# Shaping a nanobody against a reductase-activating protein

The starting design is a nanobody that meets its target mainly through the long CDR3 loop, with further contacts from CDR1, CDR2 and the framework. The target is the anaerobic ribonucleoside-triphosphate reductase-activating protein from Clostridia, or possibly one domain of it. All structures and binding effects described here come from computation, not experiment.

Target sequence: MKVKVGGFDDLNTGDALGKVAFSIFFQGCRRRCPGCHNPELQPFEGGREIDAQEIIDRIWRNRDWYEAVVFVGGEPLEQPKALEHLLKFIRGTNIEAWLYTGYSPGEIPEPIAALCDVIVAGEYRDDLKTGGFPASSNQVIIRKERPN

Starting nanobody: QVQLQESGGGLVQAGGSLRLSCAASGRISPNDILGWFRKAPGKEREFVAAIALSEDKIYYADSVKGRFAFSRDNAKNTVYLQMNSLKPEDTAVYYCVAKTQDHGYRPFLHGHDYWGQGTQVTVSS

Modelled complex:
């Protein structure tokens, strides 16, 4: 299964609220929000196509590092089948799945929402910036516990 | 806000050793990551080694584990990469990087990172 990505961050502590994370930046977004923090990820013609298995292998190779995998970018929900495929992989591990999306909570497909541990939903708004988490006060944080 | 200067690169025969240094100036937060990435011709940038300062924990890529040793001199704001048992596959430009959280918890593709200009390492067979 192919996925269009703008890039990765192999190691960070910023994208999952202090957790050691691997971040996947999806390419393509239909929104043109003022103050978008990843404007280079908006064009669907940008980035590169890679096999989802390559992303899985990259995460698995260093699985002992990660507390979280972050799905972000442009808009991960513009590639919902690839997103769900990767989320199913993460569900089989002890690694948390974090989704950043410009969509509201009610707009997120239930199969995808059910596979996420943390969802940050809503577009970034610079006029409502917090300096913290969430980045703007209009965004909604949904936290889930895994079964059992 | 952070400036990074690498040194210590050069030409070495396979099996040899080099020690890279990176002097950091400017503001380094306890929550930052300091580390090394490398770029070889025809390849994407590759993580090599880093320290997560808040955890005081060092991370190595599998390709260098056991051969490279990361260390840090807190008093001088300097990190080092001791590279032993060098292979031709280690040939690359090595970059020092500081990964900060200066802009809050907003995922930027490249916006949290400060990069040095790089130092060339060439390993001859």

Residues are numbered sequentially along each chain, not by an antibody scheme.

In CDR3, Lys99 forms a salt bridge with target Asp9, and Gln101 hydrogen-bonds to target Thr13. The nanobody's Tyr105, Arg106, Pro107, Phe108 and Leu109 spread over a surface that includes target Phe25, His37, Asn38 and Phe133. Outside this loop, the nanobody's Ile33, Phe47 and Tyr59 gather around target Leu11, while its Glu44 pairs with target Arg48.

Each mutant is built on, and compared with, the best design so far, called the current lead.

## Beside the target's Asp9 and Leu11

What happens when K99L puts a leucine near the start of CDR3? Predicted affinity decreases sharply. Lys99 offers a positive charge to target Asp9, which leucine cannot do, so the missing salt bridge is a likely cause. The mutant cannot be placed reliably on the target, leaving its own contacts unknown.

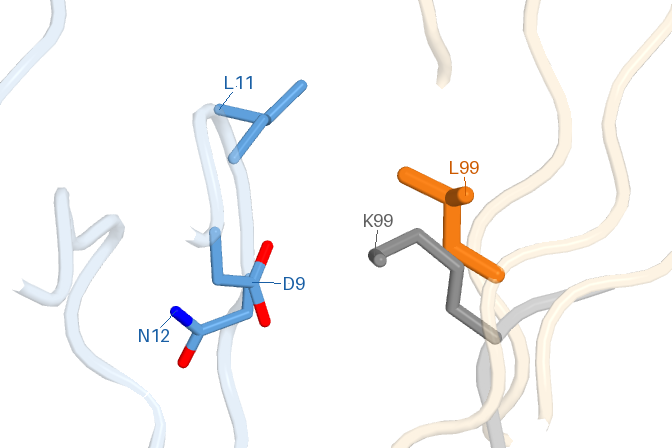
K99L near target Asp9, Leu11 and Asn12, with the old side chain in gray, the new one in orange and target residues in blue. In every panel, a dashed line is a polar contact in that particular model; the text follows the consensus of the predictions, so the two can differ.

How does Y59I, in CDR2, fare? It brings a predicted loss. Tyr59 lies against both Leu11 and Trp65 of the target, whereas isoleucine reaches only Trp65. The shorter, branched side chain is hydrophobic enough, but apparently cannot span the patch as a ring does. The starting design remains the current lead.

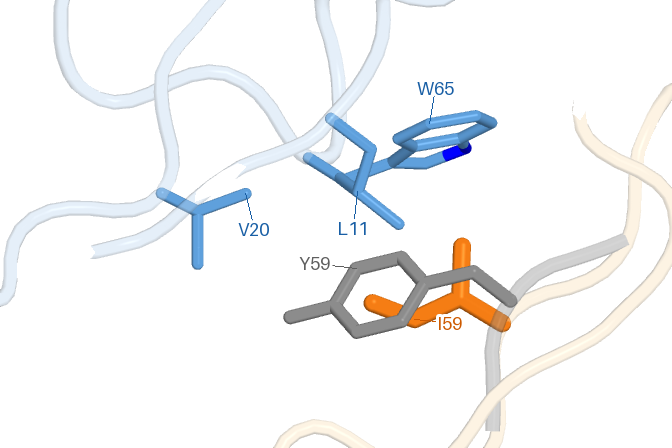
Y59I beside target Leu11, Val20 and Trp65.

## The CDR3 segment facing the target's Phe25

What does L109P do in CDR3? Predicted affinity decreases. Leu109 rests on target Gly6, Gly7, Phe25 and Leu41, and its backbone hydrogen-bonds to target Asn38. Proline, which has no backbone NH to donate, loses that bond and only grazes Phe25. The nanobody's Pro107 and Phe108 pick up contacts, but its Gln101 loses the hydrogen bonds to target Thr13, suggesting that the disturbance travels along the loop.

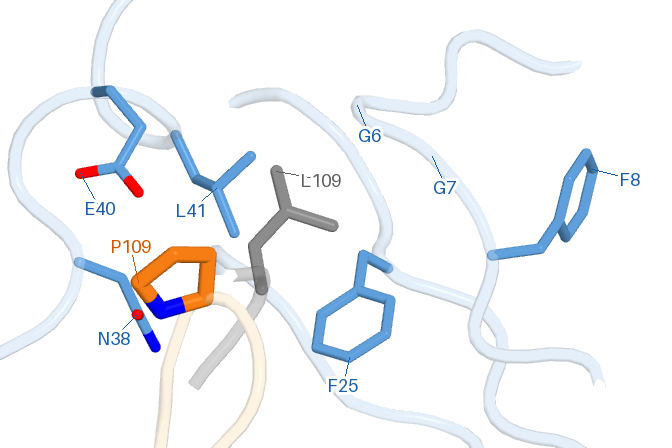
L109P with target Gly6, Gly7, Phe25, Asn38 and Leu41.

And if the same position takes an aromatic ring, as in L109F? Predicted affinity is essentially unchanged. Phenylalanine keeps the leucine's partners and the backbone bond, and also reaches target Glu40. There seems to be room for a larger hydrophobic group, but no reward for it, and the current lead keeps Leu109.

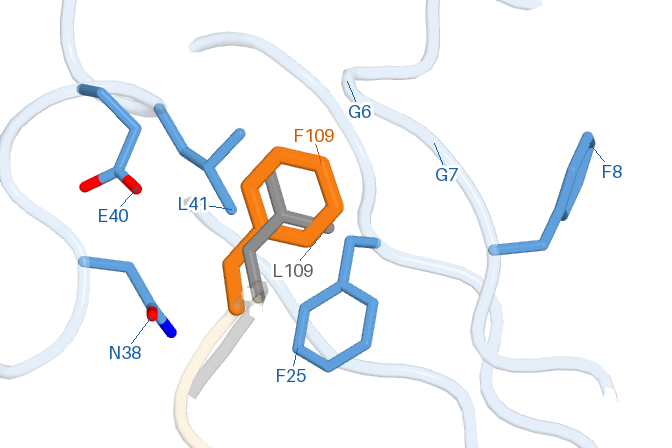
L109F with target Gly6, Gly7, Phe25, Glu40 and Leu41.

What comes of P107M, a little earlier in the loop? The result is a predicted loss. Pro107 nestles among target Asp15, Phe25, Val72 and Tyr100, with a backbone hydrogen bond to target Asn38. The mutant's placement is too uncertain to interpret, but a long, flexible methionine plausibly lacks both the compact shape and the backbone restraint of proline.

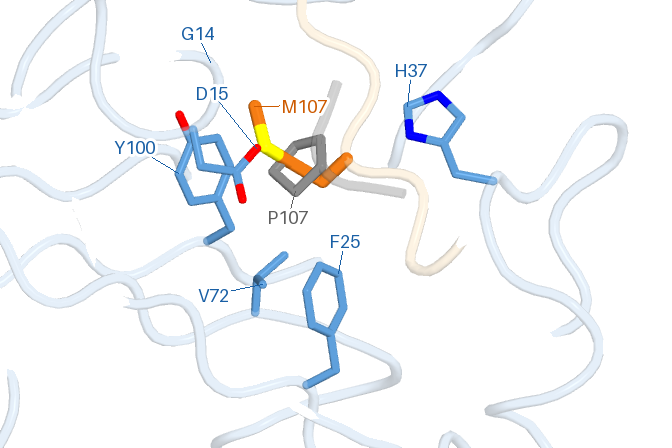
P107M among target Asp15, Phe25, Val72 and Tyr100.

## Across CDR2 and CDR3

How does a mutant combining Y59W in CDR2 with F108M in CDR3 compare? Predicted affinity holds about steady. Trp59 preserves the contacts with target Leu11 and Trp65 and adds target Val20. Met108 only brushes target Phe25, His37 and Asn38, where Phe108 leans firmly on His37. Both mutations may be neutral, or their effects may cancel. Neither is carried forward.

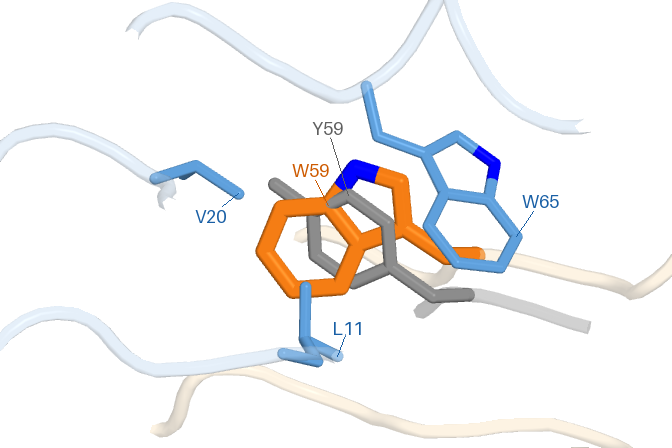
Y59W beside target Leu11, Val20 and Trp65.

What follows from enlarging a CDR2 alanine with A52I? Predicted affinity increases. Ala52 has no lasting contact with the target, while isoleucine reaches target Thr13 and Val20. Covering this largely nonpolar spot probably outweighs the contact that the nanobody's Gln101 loses with target Gly14. This mutant becomes the current lead.

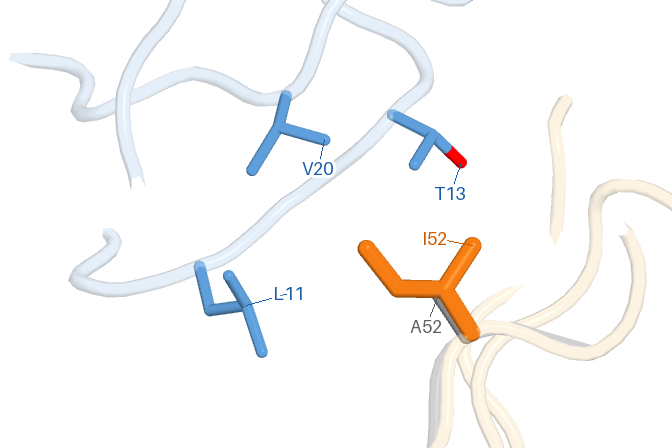
A52I beside target Leu11, Thr13 and Val20.

With Ile52 in place, what is the effect of P107S? It gives a predicted loss. Serine touches target His37 and hydrogen-bonds to its backbone, but abandons the proline's site among target Asp15, Phe25, Val72 and Tyr100. The nanobody also settles differently: its Tyr105 leaves target Gly132 and Phe133, and its Arg106 pairs with target Asp9. The new polar contacts apparently do not make up for the lost fit.

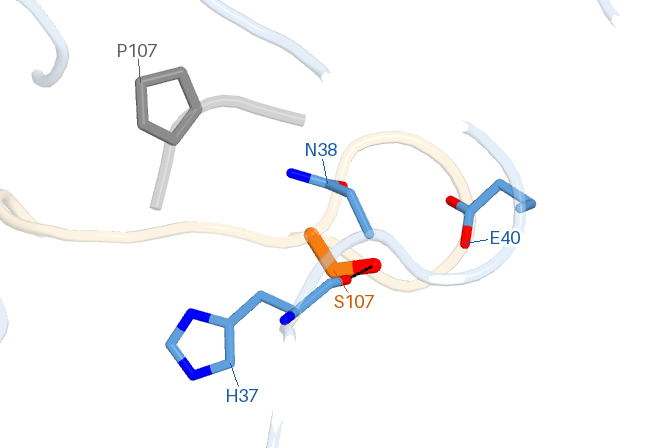
P107S near target His37, Asn38 and Glu40, with the old binder laid onto the new pose.

How does L109P behave in this Ile52 background? Predicted affinity stays roughly level. Proline again gives up the leucine's hydrophobic contacts and the bond to target Asn38, just skimming target Glu40. However, the nanobody repositions, bringing its His103 to target Leu17, its Tyr105 to target His37 and its Arg106 into a salt bridge with target Asp9. These contacts may compensate, though others are lost. The current lead retains Leu109.

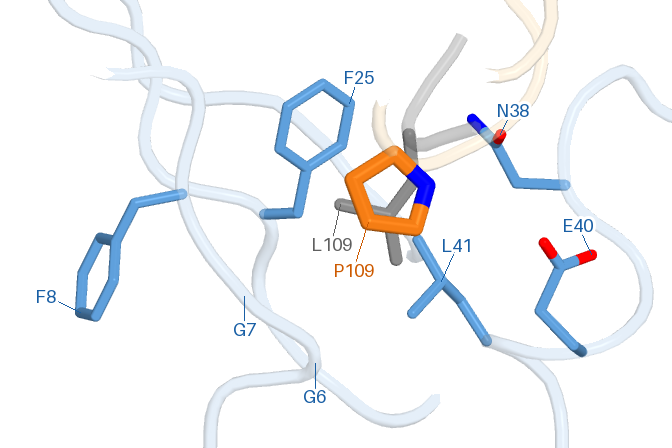
L109P with target Gly7, Phe25, Asn38, Glu40 and Leu41.

## Along the CDR3 loop

What if Y105G and F108G together replace two aromatic residues with glycine? The pair yields a predicted gain. Tyr105 lies against target Gly132 and Phe133, and Phe108 against target His37, whereas the glycines make only glancing contacts. Elsewhere, the nanobody's His103 gains a hydrogen bond to target Asp15, and its Gln101 takes over from Lys99 in touching target Asn12. Less bulk and more backbone freedom may let the loop settle better, although neither mutation can be credited alone. Both join Ile52 in the current lead.

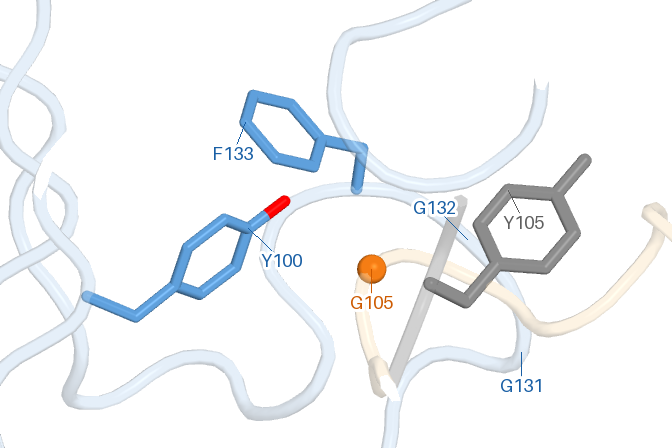
Y105G near target Tyr100, Gly131, Gly132 and Phe133.

Where does H103Y take the design? Predicted affinity rises. Like histidine, tyrosine sits against target Gly14 and Asp15 and hydrogen-bonds to Asp15, so the contacts do not explain the difference. A larger ring or a better-placed hydrogen-bond donor might be responsible. Tyr103 is carried into the current lead.

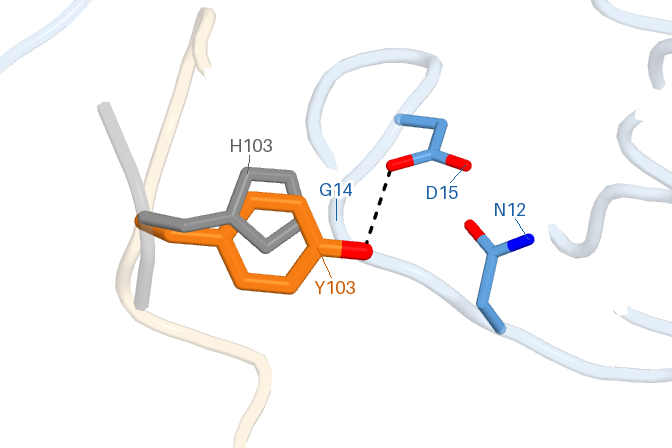
H103Y beside target Asn12, Gly14 and Asp15.

What happens when Q101A is paired with P107S? There is a large predicted loss. Gln101 hydrogen-bonds to target Thr13 and to the backbone of Thr13 and Gly14, while alanine merely rests against Thr13. Ser107 leaves the proline's site and lightly touches target His37 and Asn38. Farther away, the nanobody's Phe47 and Ile52 lose contact with target Asp10 and Leu11, respectively. This mutant cannot show how the cost divides between its mutations.

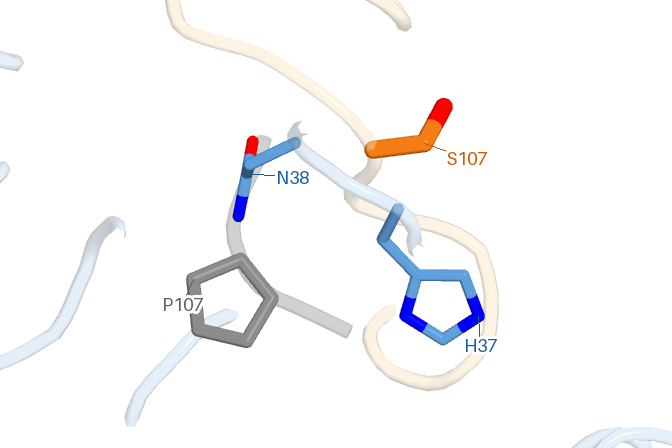
P107S near target His37 and Asn38, with the old binder laid onto the new pose.

What about P107S alone in the current lead? Predicted affinity falls steeply. Serine makes only faint contact with target Asp15, Phe25 and Asn38, and the backbone bond to Asn38 disappears. A new hydrogen bond from the nanobody's Gly105 backbone to target Tyr100 does not rescue it. Since this mutation suffices for a large predicted loss, the preceding pair says little about Gln101 itself.

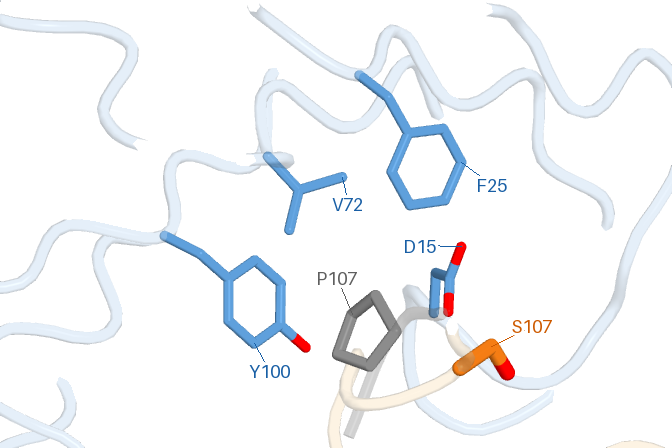
P107S among target Asp15, Phe25, Val72 and Tyr100.

How does L109P fare now that the loop carries Tyr103, Gly105 and Gly108? It produces a large predicted loss. Proline leaves the surface formed by target Gly6, Gly7, Phe25 and Leu41 and loses the bond to target Asn38. No new contacts appear elsewhere, which may be why this background suffers where the previous one did not. A mutation's effect can depend on the rest of its loop.

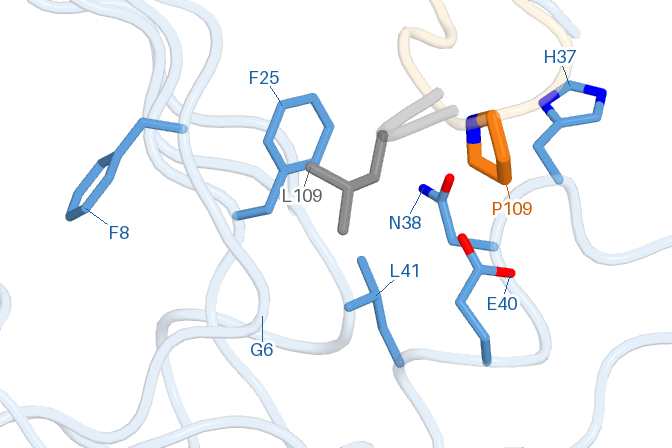
L109P with target Gly6, Phe25, Asn38, Glu40 and Leu41.

What does G111S change, farther along CDR3? Predicted affinity scarcely moves. Neither glycine nor serine engages the target consistently, so the added hydroxyl seems to have little to do. The nanobody's Phe47 slips off target Asp10 without evident cost, and the current lead keeps Gly111.

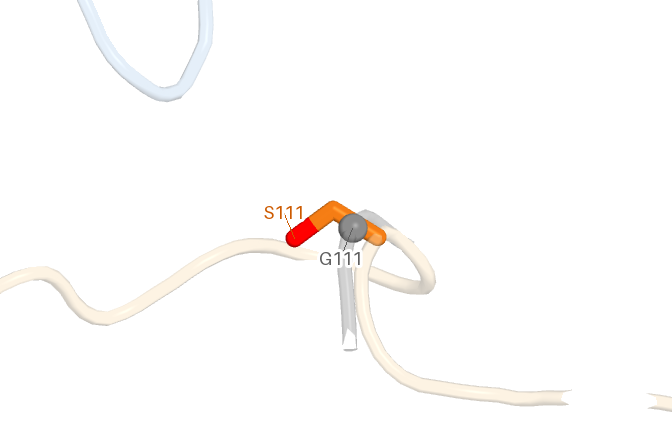
G111S, with no target residue close enough to be drawn.

What results when P107S and L109P are made together? Predicted affinity drops far below that of the current lead. Ser107 only grazes target Phe25 and Asn38. Pro109 does hold the leucine's contacts with target Gly6, Gly7, Phe25 and Leu41, but both positions lose their backbone bonds to Asn38. The nanobody's Gly108 bonds to Asn38 instead, and its Arg106 to the target Gly132 backbone, yet these apparently cannot replace the original arrangement.

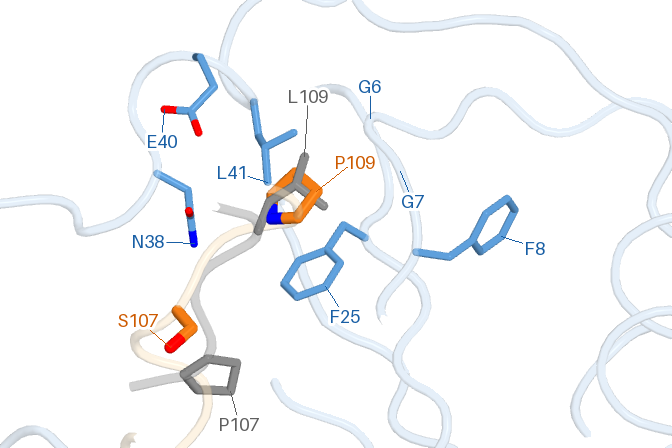
L109P and P107S with target Gly6, Gly7, Phe25, Asn38 and Leu41.

## What this target wants

The best design carries A52I, H103Y, Y105G and F108G. It shows a large predicted gain over the start, and its interface is modelled with confidence.

Final nanobody: QVQLQESGGGLVQAGGSLRLSCAASGRISPNDILGWFRKAPGKEREFVAAIILSEDKIYYADSVKGRFAFSRDNAKNTVYLQMNSLKPEDTAVYYCVAKTQDYGGRPGLHGHDYWGQGTQVTVSS

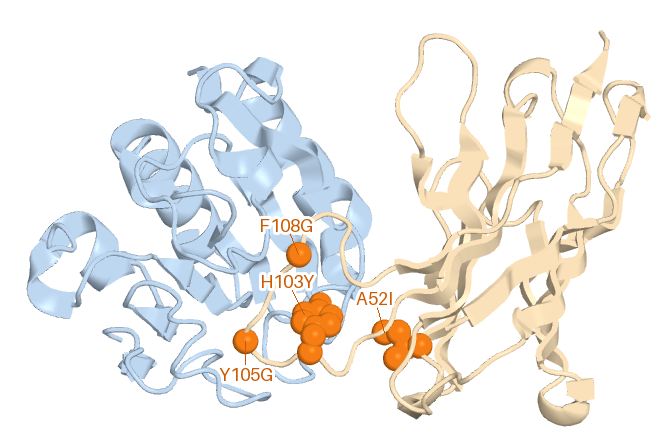
The whole final complex, with the target in pale blue, the binder in pale orange and the side chains that differ from the start as orange spheres.

The predictions favor a CDR3 anchored around target Phe25 and Asn38. Nanobody position 107 suits proline, whose compact ring fits against target Phe25, Val72 and Tyr100. Position 109 suits leucine or phenylalanine, with a backbone free to hydrogen-bond to target Asn38. Glycines at 105 and 108 are favored as a pair, and in the final model the nanobody's Gly105 forms a backbone-to-backbone hydrogen bond with target Gly132.

Earlier in the loop, the predictions favor a positive Lys99 opposite target Asp9 and a hydrogen-bonding Tyr103 at target Asp15. The nanobody's Gln101 bonds to target Thr13 and Gly14, though its separate contribution is untested. In CDR2, they favor a hydrophobic Ile52 against target Leu11, Thr13 and Val20, and an aromatic ring at 59 spanning target Leu11 and Trp65.

The changes they disfavor in the nanobody are leucine in place of Lys99, isoleucine at 59, serine or methionine at 107 and, in most backgrounds, proline at 109. Extra contacts alone do not guarantee a predicted gain, and shedding bulky side chains can help when the loop keeps its anchors.